The target is a GFA family protein from Rhizobium.

Target sequence: MDDKSENSATRRLRGGCMCGAMTYEVADRFLYAINCHCSKCRRTTGSAFKPIAGVAPEDFSITTGKHRLFRHGDPDGIHDLHCQTCGALVYSWIAENGTVKVHVPMGTLIDPPSMKPSMHIFVASKAPWYEILDDLPQFDGFPT

Starting minibinder sequence: LEEILEALKASGMDYAALLRAIDYLERTGVVTAAEARRLAREIAKFVMRQDFGNGEKLQKYHQ

Folding the sequences together gives this model.
Amino acid sequence: MDDKSENSATRRLRGGCMCGAMTYEVADRFLYAINCHCSKCRRTTGSAFKPIAGVAPEDFSITTGKHRLFRHGDPDGIHDLHCQTCGALVYSWIAENGTVKVHVPMGTLIDPPSMKPSMHIFVASKAPWYEILDDLPQFDGFPT
Amino acid sequence: LEEILEALKASGMDYAALLRAIDYLERTGVVTAAEARRLAREIAKFVMRQDFGNGEKLQKYHQ
């Protein structure tokens, strides 16, 4: 067994879109969880920010409805997957720096994840009607 | 404080473990609350840079 901690400790979390046509499973071992305030994240969710949990692609799988997704963006790079029926953003595909990550909008999780958002990014584009009240690190763009 | 930061970066711990380590250092009085916030900020940069480098494509996408 290559990694016995995975065999004994890893919970599988359920998630999906609003209407139920699209469901997924994800291992509860997110690499990071962040609140992204960029204008694209605000517009695609209709929210003040997008709470994103990042995971390795092998830890994420669509369980129902994989043929009913609508893709927006660069098919070879960064793109968003929405439920064709209800429009909910279900996950994003992030290909950069020779690696791929899946970004899960945390509001689509049915089961609670062990990791909570630990930073705010792209705060330069924060909605002017929203006030950040926690003391988590804030970055104007990508953390540098 | 810089010695603690470098030890955390060299530890091989994942992000969740790094955050727990910073919380432990604060709870036990090894660092102040302000110092813990500084460590958390630097560790956030470190973790994101390991996965995305300088984040050029993400920076462009998220504008």

All structures and binding outcomes here are predictions drawn from modeled interfaces, not measurements.

What does p.Arg37Leu do in the binder's third helix?

Prediction: The variant ranks worse than the starting design. Arginine lies against target Asp135, whereas leucine meets Pro137 instead, and binder Arg49 loses its hydrogen bond to the target's Thr144 backbone. A positive side chain probably suits the acidic neighbor better.

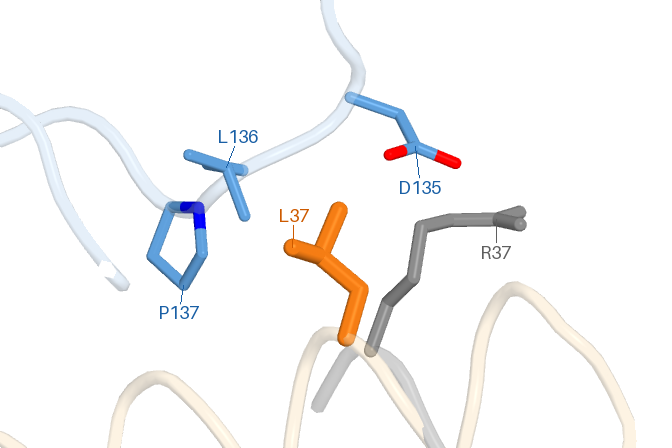
p.Arg37Leu near target Asp135 and Pro137, with the old side chain gray, the new one orange and target residues blue. Each close-up shows one of several predicted models, with close polar atoms joined by dashes; the discussion ignores those that don't recur across predictions.

How does p.His62Arg fare in the fourth helix?

Prediction: It is predicted to bind far more weakly. Both side chains touch target Cys36, Cys38 and Phe122, though binder Tyr61 loses a hydrogen bond to target Asp80. The contacts explain little, but a compact ring may fit here better than a long, charged chain.

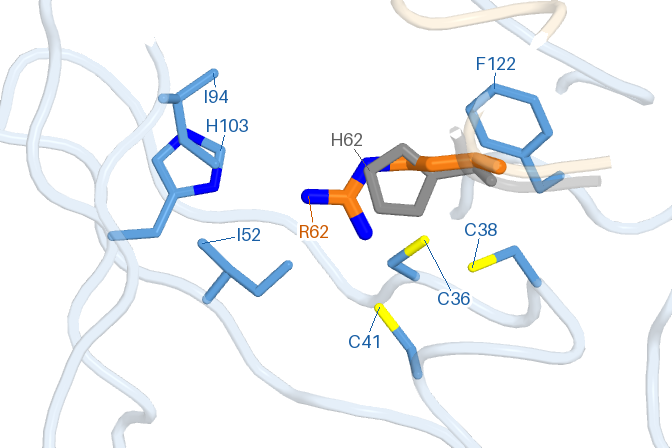
p.His62Arg with target Cys36, Cys38 and Phe122.

What happens with p.Met48Phe, in the third helix?

Prediction: The swap is computed to be strongly unfavorable. Phenylalanine keeps methionine's contacts with target Tyr32, Met119, Phe142 and Pro143 and adds Ile34. However, binder Tyr15, Arg49 and Asp51 each lose packing, even as Arg37 and Gln59 gain contacts. The rigid ring may unsettle a hydrophobic site that flexible methionine can follow.

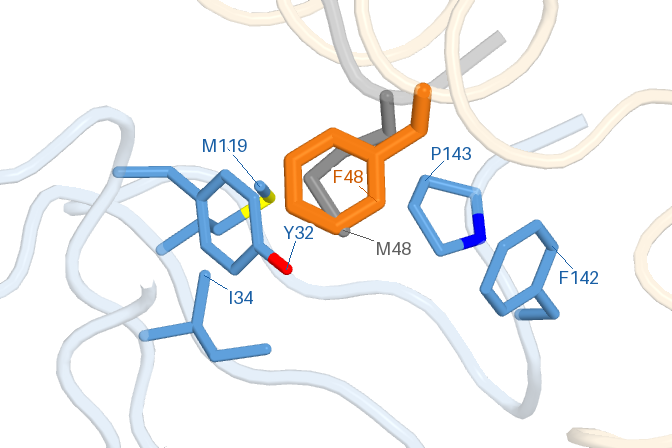
p.Met48Phe among target Tyr32, Ile34, Met119, Phe142 and Pro143.

And p.Arg41Phe, earlier in that helix?

Prediction: This variant ranks far worse. The ring rests on target Pro137 and Phe139, as arginine does, but cannot repeat its hydrogen bond to the Gln138 backbone, a likely part of the cost. The salt bridge from binder Asp51 to target Lys101 also disappears, among other shifts.

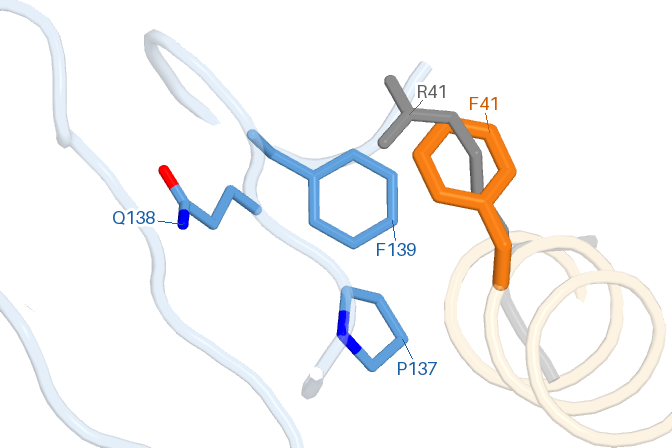
p.Arg41Phe beside target Pro137, Gln138 and Phe139.

What comes of p.Glu56Leu in the fourth helix?

Prediction: A much weaker binder is expected. Either residue bonds to target Glu96 through its backbone, so local contacts do not explain the drop. Farther off, binder Arg49 lets go of target Thr144, and binder Gln59 trades packing on target Phe122 for Phe142.

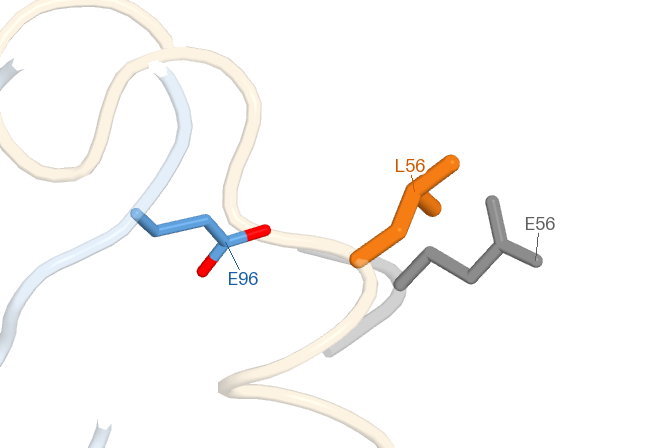
p.Glu56Leu next to target Glu96.

How does the third helix take p.Phe52Gln?

Prediction: The variant is predicted to bind far more weakly, and it cannot be placed reliably on the target. Phenylalanine sits against target Tyr32, Ile94, Lys101 and Phe142. Smaller, polar glutamine presumably cannot replace a ring in these largely nonpolar surroundings.

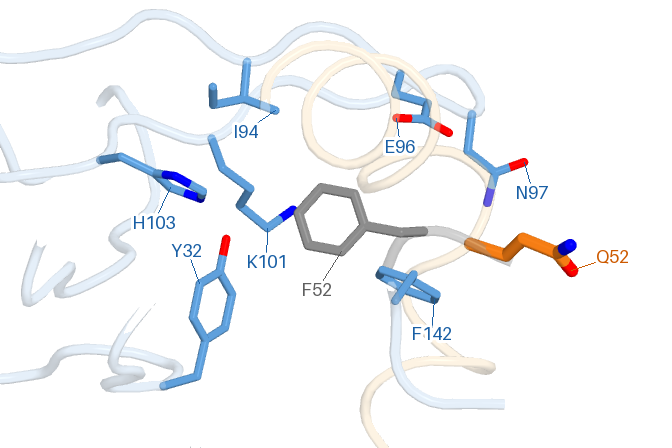
p.Phe52Gln laid onto the earlier design's pose, with target Tyr32, Ile94, Lys101 and Phe142.

What about p.Asn54Trp, in the loop before the fourth helix?

Prediction: It ranks about level with the working design, still the starting sequence. Asparagine only grazes target Phe142 and Thr144, while tryptophan settles against Phe122 and Phe142. That gain may be offset as binder Asp51 leaves target Lys101 and binder Arg49 loses its hydrogen bond.

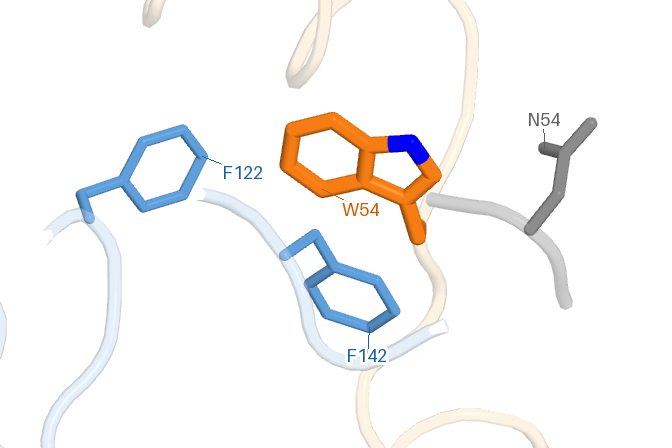
p.Asn54Trp near target Phe122 and Phe142, with the old binder laid onto the new pose.

What is the effect of p.Arg41Tyr?

Prediction: The swap is computed to be unfavorable. Like phenylalanine, tyrosine keeps the packing on target Pro137 and Phe139 without the hydrogen bond to Gln138, and binder Arg49 also leaves target Thr144. Why tyrosine costs less than phenylalanine is unclear from the contacts.

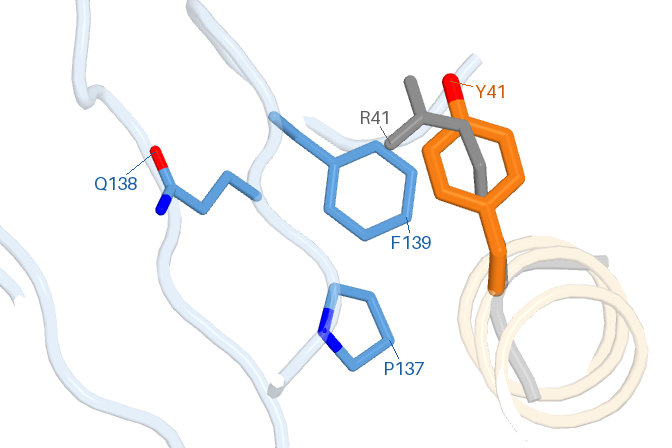
p.Arg41Tyr alongside target Pro137, Gln138 and Phe139.

Where does p.Leu58His, in the fourth helix, land?

Prediction: It ranks worse. Leucine touches target Phe142 and bonds to Glu96 through its backbone; histidine keeps both partners and adds Ile94. Meanwhile, binder Phe52 loses target Ile94, and binder Asp51 and Arg49 lose polar links. The polar ring may disturb its neighbors more than it contributes.

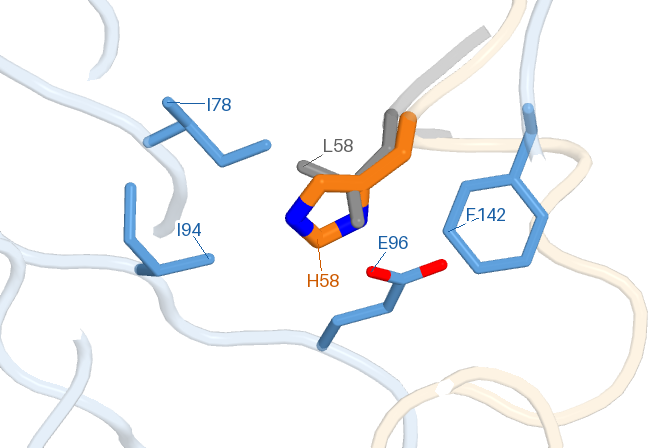
p.Leu58His with target Ile94, Glu96 and Phe142.

What does p.Ala16Leu do in the second helix?

Prediction: The variant is predicted to bind more tightly and becomes the working design. Alanine scarcely reaches target Met115, whereas leucine lies against both Ser114 and Met115, and binder Tyr15 now meets Met115 too. The larger nonpolar side chain probably fills spare room, outweighing the loss of binder Arg49's hydrogen bond.

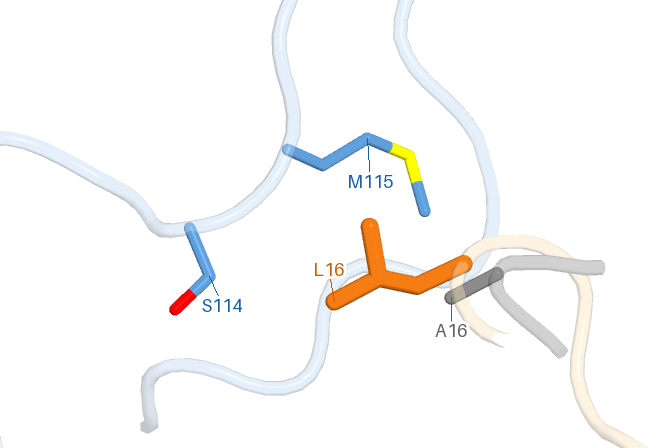
p.Ala16Leu beside target Ser114 and Met115.

With Leu16 in place, how does p.Ala44Glu fare?

Prediction: It is expected to be a far weaker binder, with no dependable docked arrangement. This third-helix alanine nestles against target Met119 and Phe139. Glutamate likely brings too much bulk, along with a charge, to a snug hydrophobic spot.

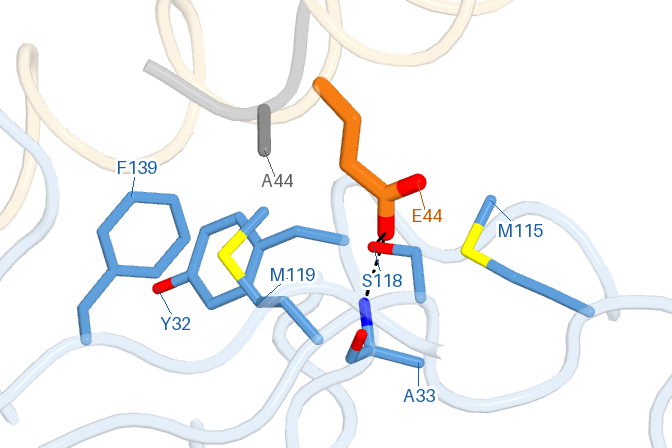
p.Ala44Glu near target Met119 and Phe139.

What follows from p.Arg41Glu?

Prediction: This variant ranks worse than the working design. Glutamate still touches target Pro137 and Phe139 but lacks the hydrogen bond to the Gln138 backbone. Every replacement tried here loses that bond, suggesting that arginine matters for its hydrogen-bonding tip as well as its packing.

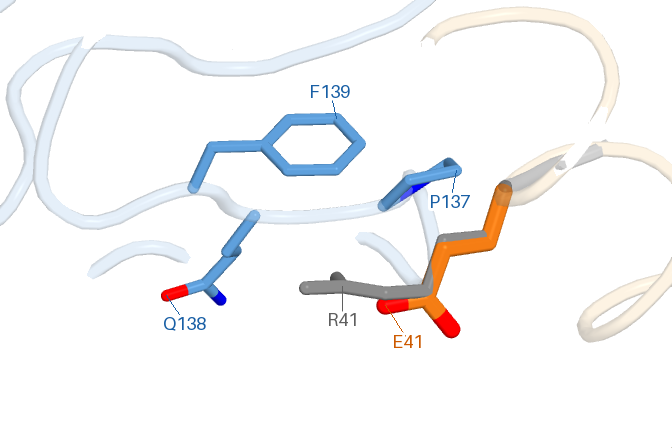
p.Arg41Glu with target Pro137, Gln138 and Phe139.

And p.Lys45Trp, one helical turn along?

Prediction: The swap is computed to be highly unfavorable, and the binder's placement becomes uncertain. Lysine lies along target Phe139, Pro143 and Thr144, at the end of the chain. A broad, stiff indole may not fit where that slender side chain does, and the positive charge is lost too.

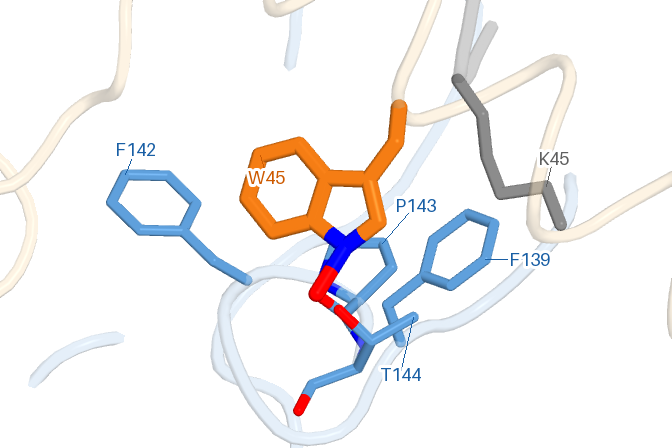
p.Lys45Trp beside target Phe139, Pro143 and Thr144.

What happens with p.Asp51Asn in the third helix?

Prediction: A stronger binder is expected, and the swap joins Leu16 in the working design. Asparagine keeps aspartate's packing on target Tyr32 and Lys101 but gives up the salt bridge to Lys101. The contacts alone do not explain the gain; a neutral amide may be easier to shield from water beside the tyrosine ring.

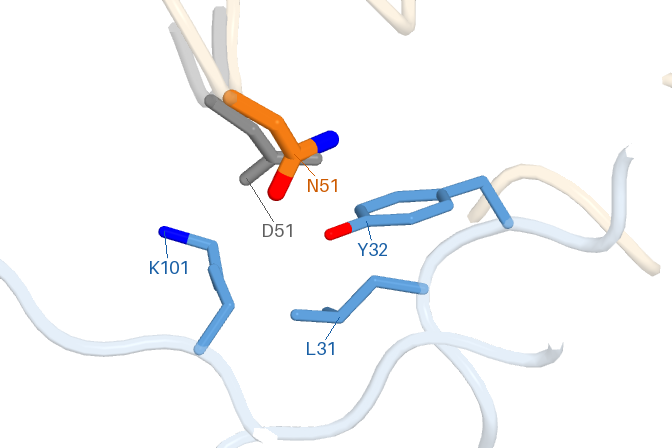
p.Asp51Asn with target Tyr32 and Lys101.

How does p.Leu58Tyr compare with this working design?

Prediction: It ranks about the same and is not kept. Leucine here touches only target Phe142, while tyrosine also reaches Ile94, His103 and Phe122, with a backbone hydrogen bond to Glu96. The site evidently has room for a ring, yet the added contacts bring no clear benefit.

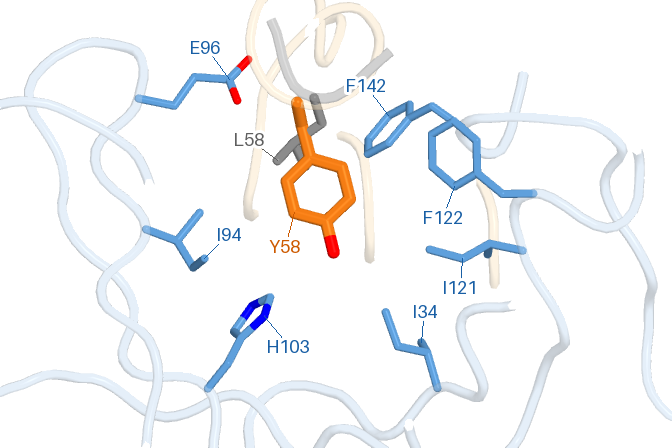
p.Leu58Tyr among target Ile94, Glu96, His103, Phe122 and Phe142.

What does p.Arg49Thr change in the third helix?

Prediction: The swap is computed to be roughly neutral, so arginine stays. Although Arg49 bonds to target Thr144 in the starting design, it has no lasting target contact by now, and neither does threonine. That probably explains the indifference.

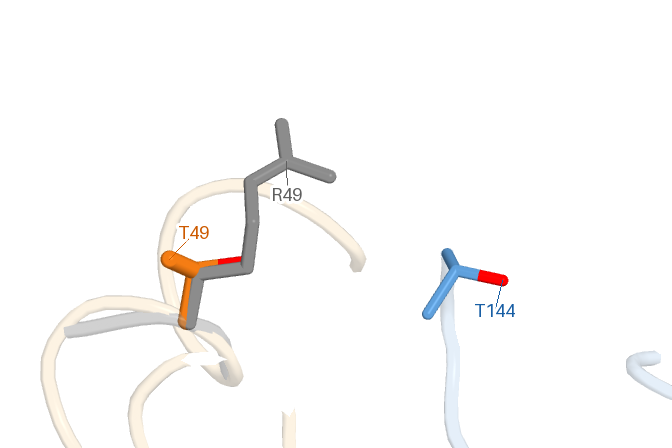
p.Arg49Thr near target Thr144.

What about p.Val47Ile, in the same helix?

Prediction: It is predicted to bind about as tightly and is not adopted. Both residues merely brush target Leu31 and Tyr32, so the extra carbon seems to find little to cover. A new hydrogen bond from binder Lys57 to the target's Ala95 backbone brings no evident gain.

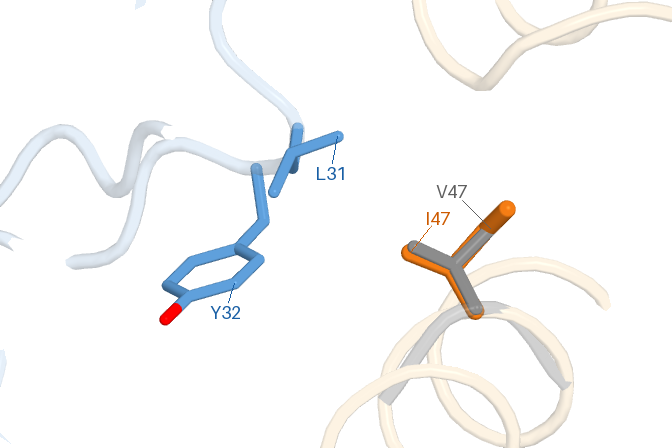
p.Val47Ile beside target Leu31 and Tyr32.

Which design comes out best overall?

Prediction: The one carrying p.Ala16Leu and p.Asp51Asn ranks far better than the start, and its interface is modeled with confidence.

Final sequence: LEEILEALKASGMDYLALLRAIDYLERTGVVTAAEARRLAREIAKFVMRQNFGNGEKLQKYHQ

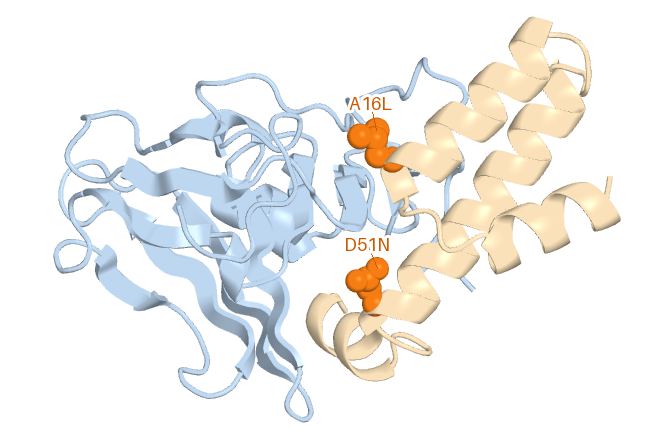
The final complex, with the target pale blue, the binder pale orange and the side chains that differ from the start as orange spheres.

What does this target want from a binder?

The predictions favor a nonpolar core on the binder's third helix: small Ala44, flexible Met48 and aromatic Phe52, which together cover target Tyr32, Met119, Phe139 and Phe142. Around it they favor Arg37 by target Asp135, Arg41 bonding to the target's Gln138 backbone, slender Lys45 along the target's tail, and neutral Asn51 beside target Tyr32 and Lys101. On the second helix, a leucine at binder position 16 extends the packing to target Ser114 and Met115. On the fourth, they favor keeping Glu56, compact His62 by target Cys38 and Phe122, and leucine or tyrosine at 58 rather than histidine.

The swaps to avoid, by these predictions, put charge or polarity into the core, place bulky rings at binder positions 41, 45 or 48, or remove Arg41's hydrogen bond. Binder positions 47, 49 and 54 tolerate the swaps tried without gaining from them, and neither extra contacts nor a salt bridge guarantees tighter predicted binding.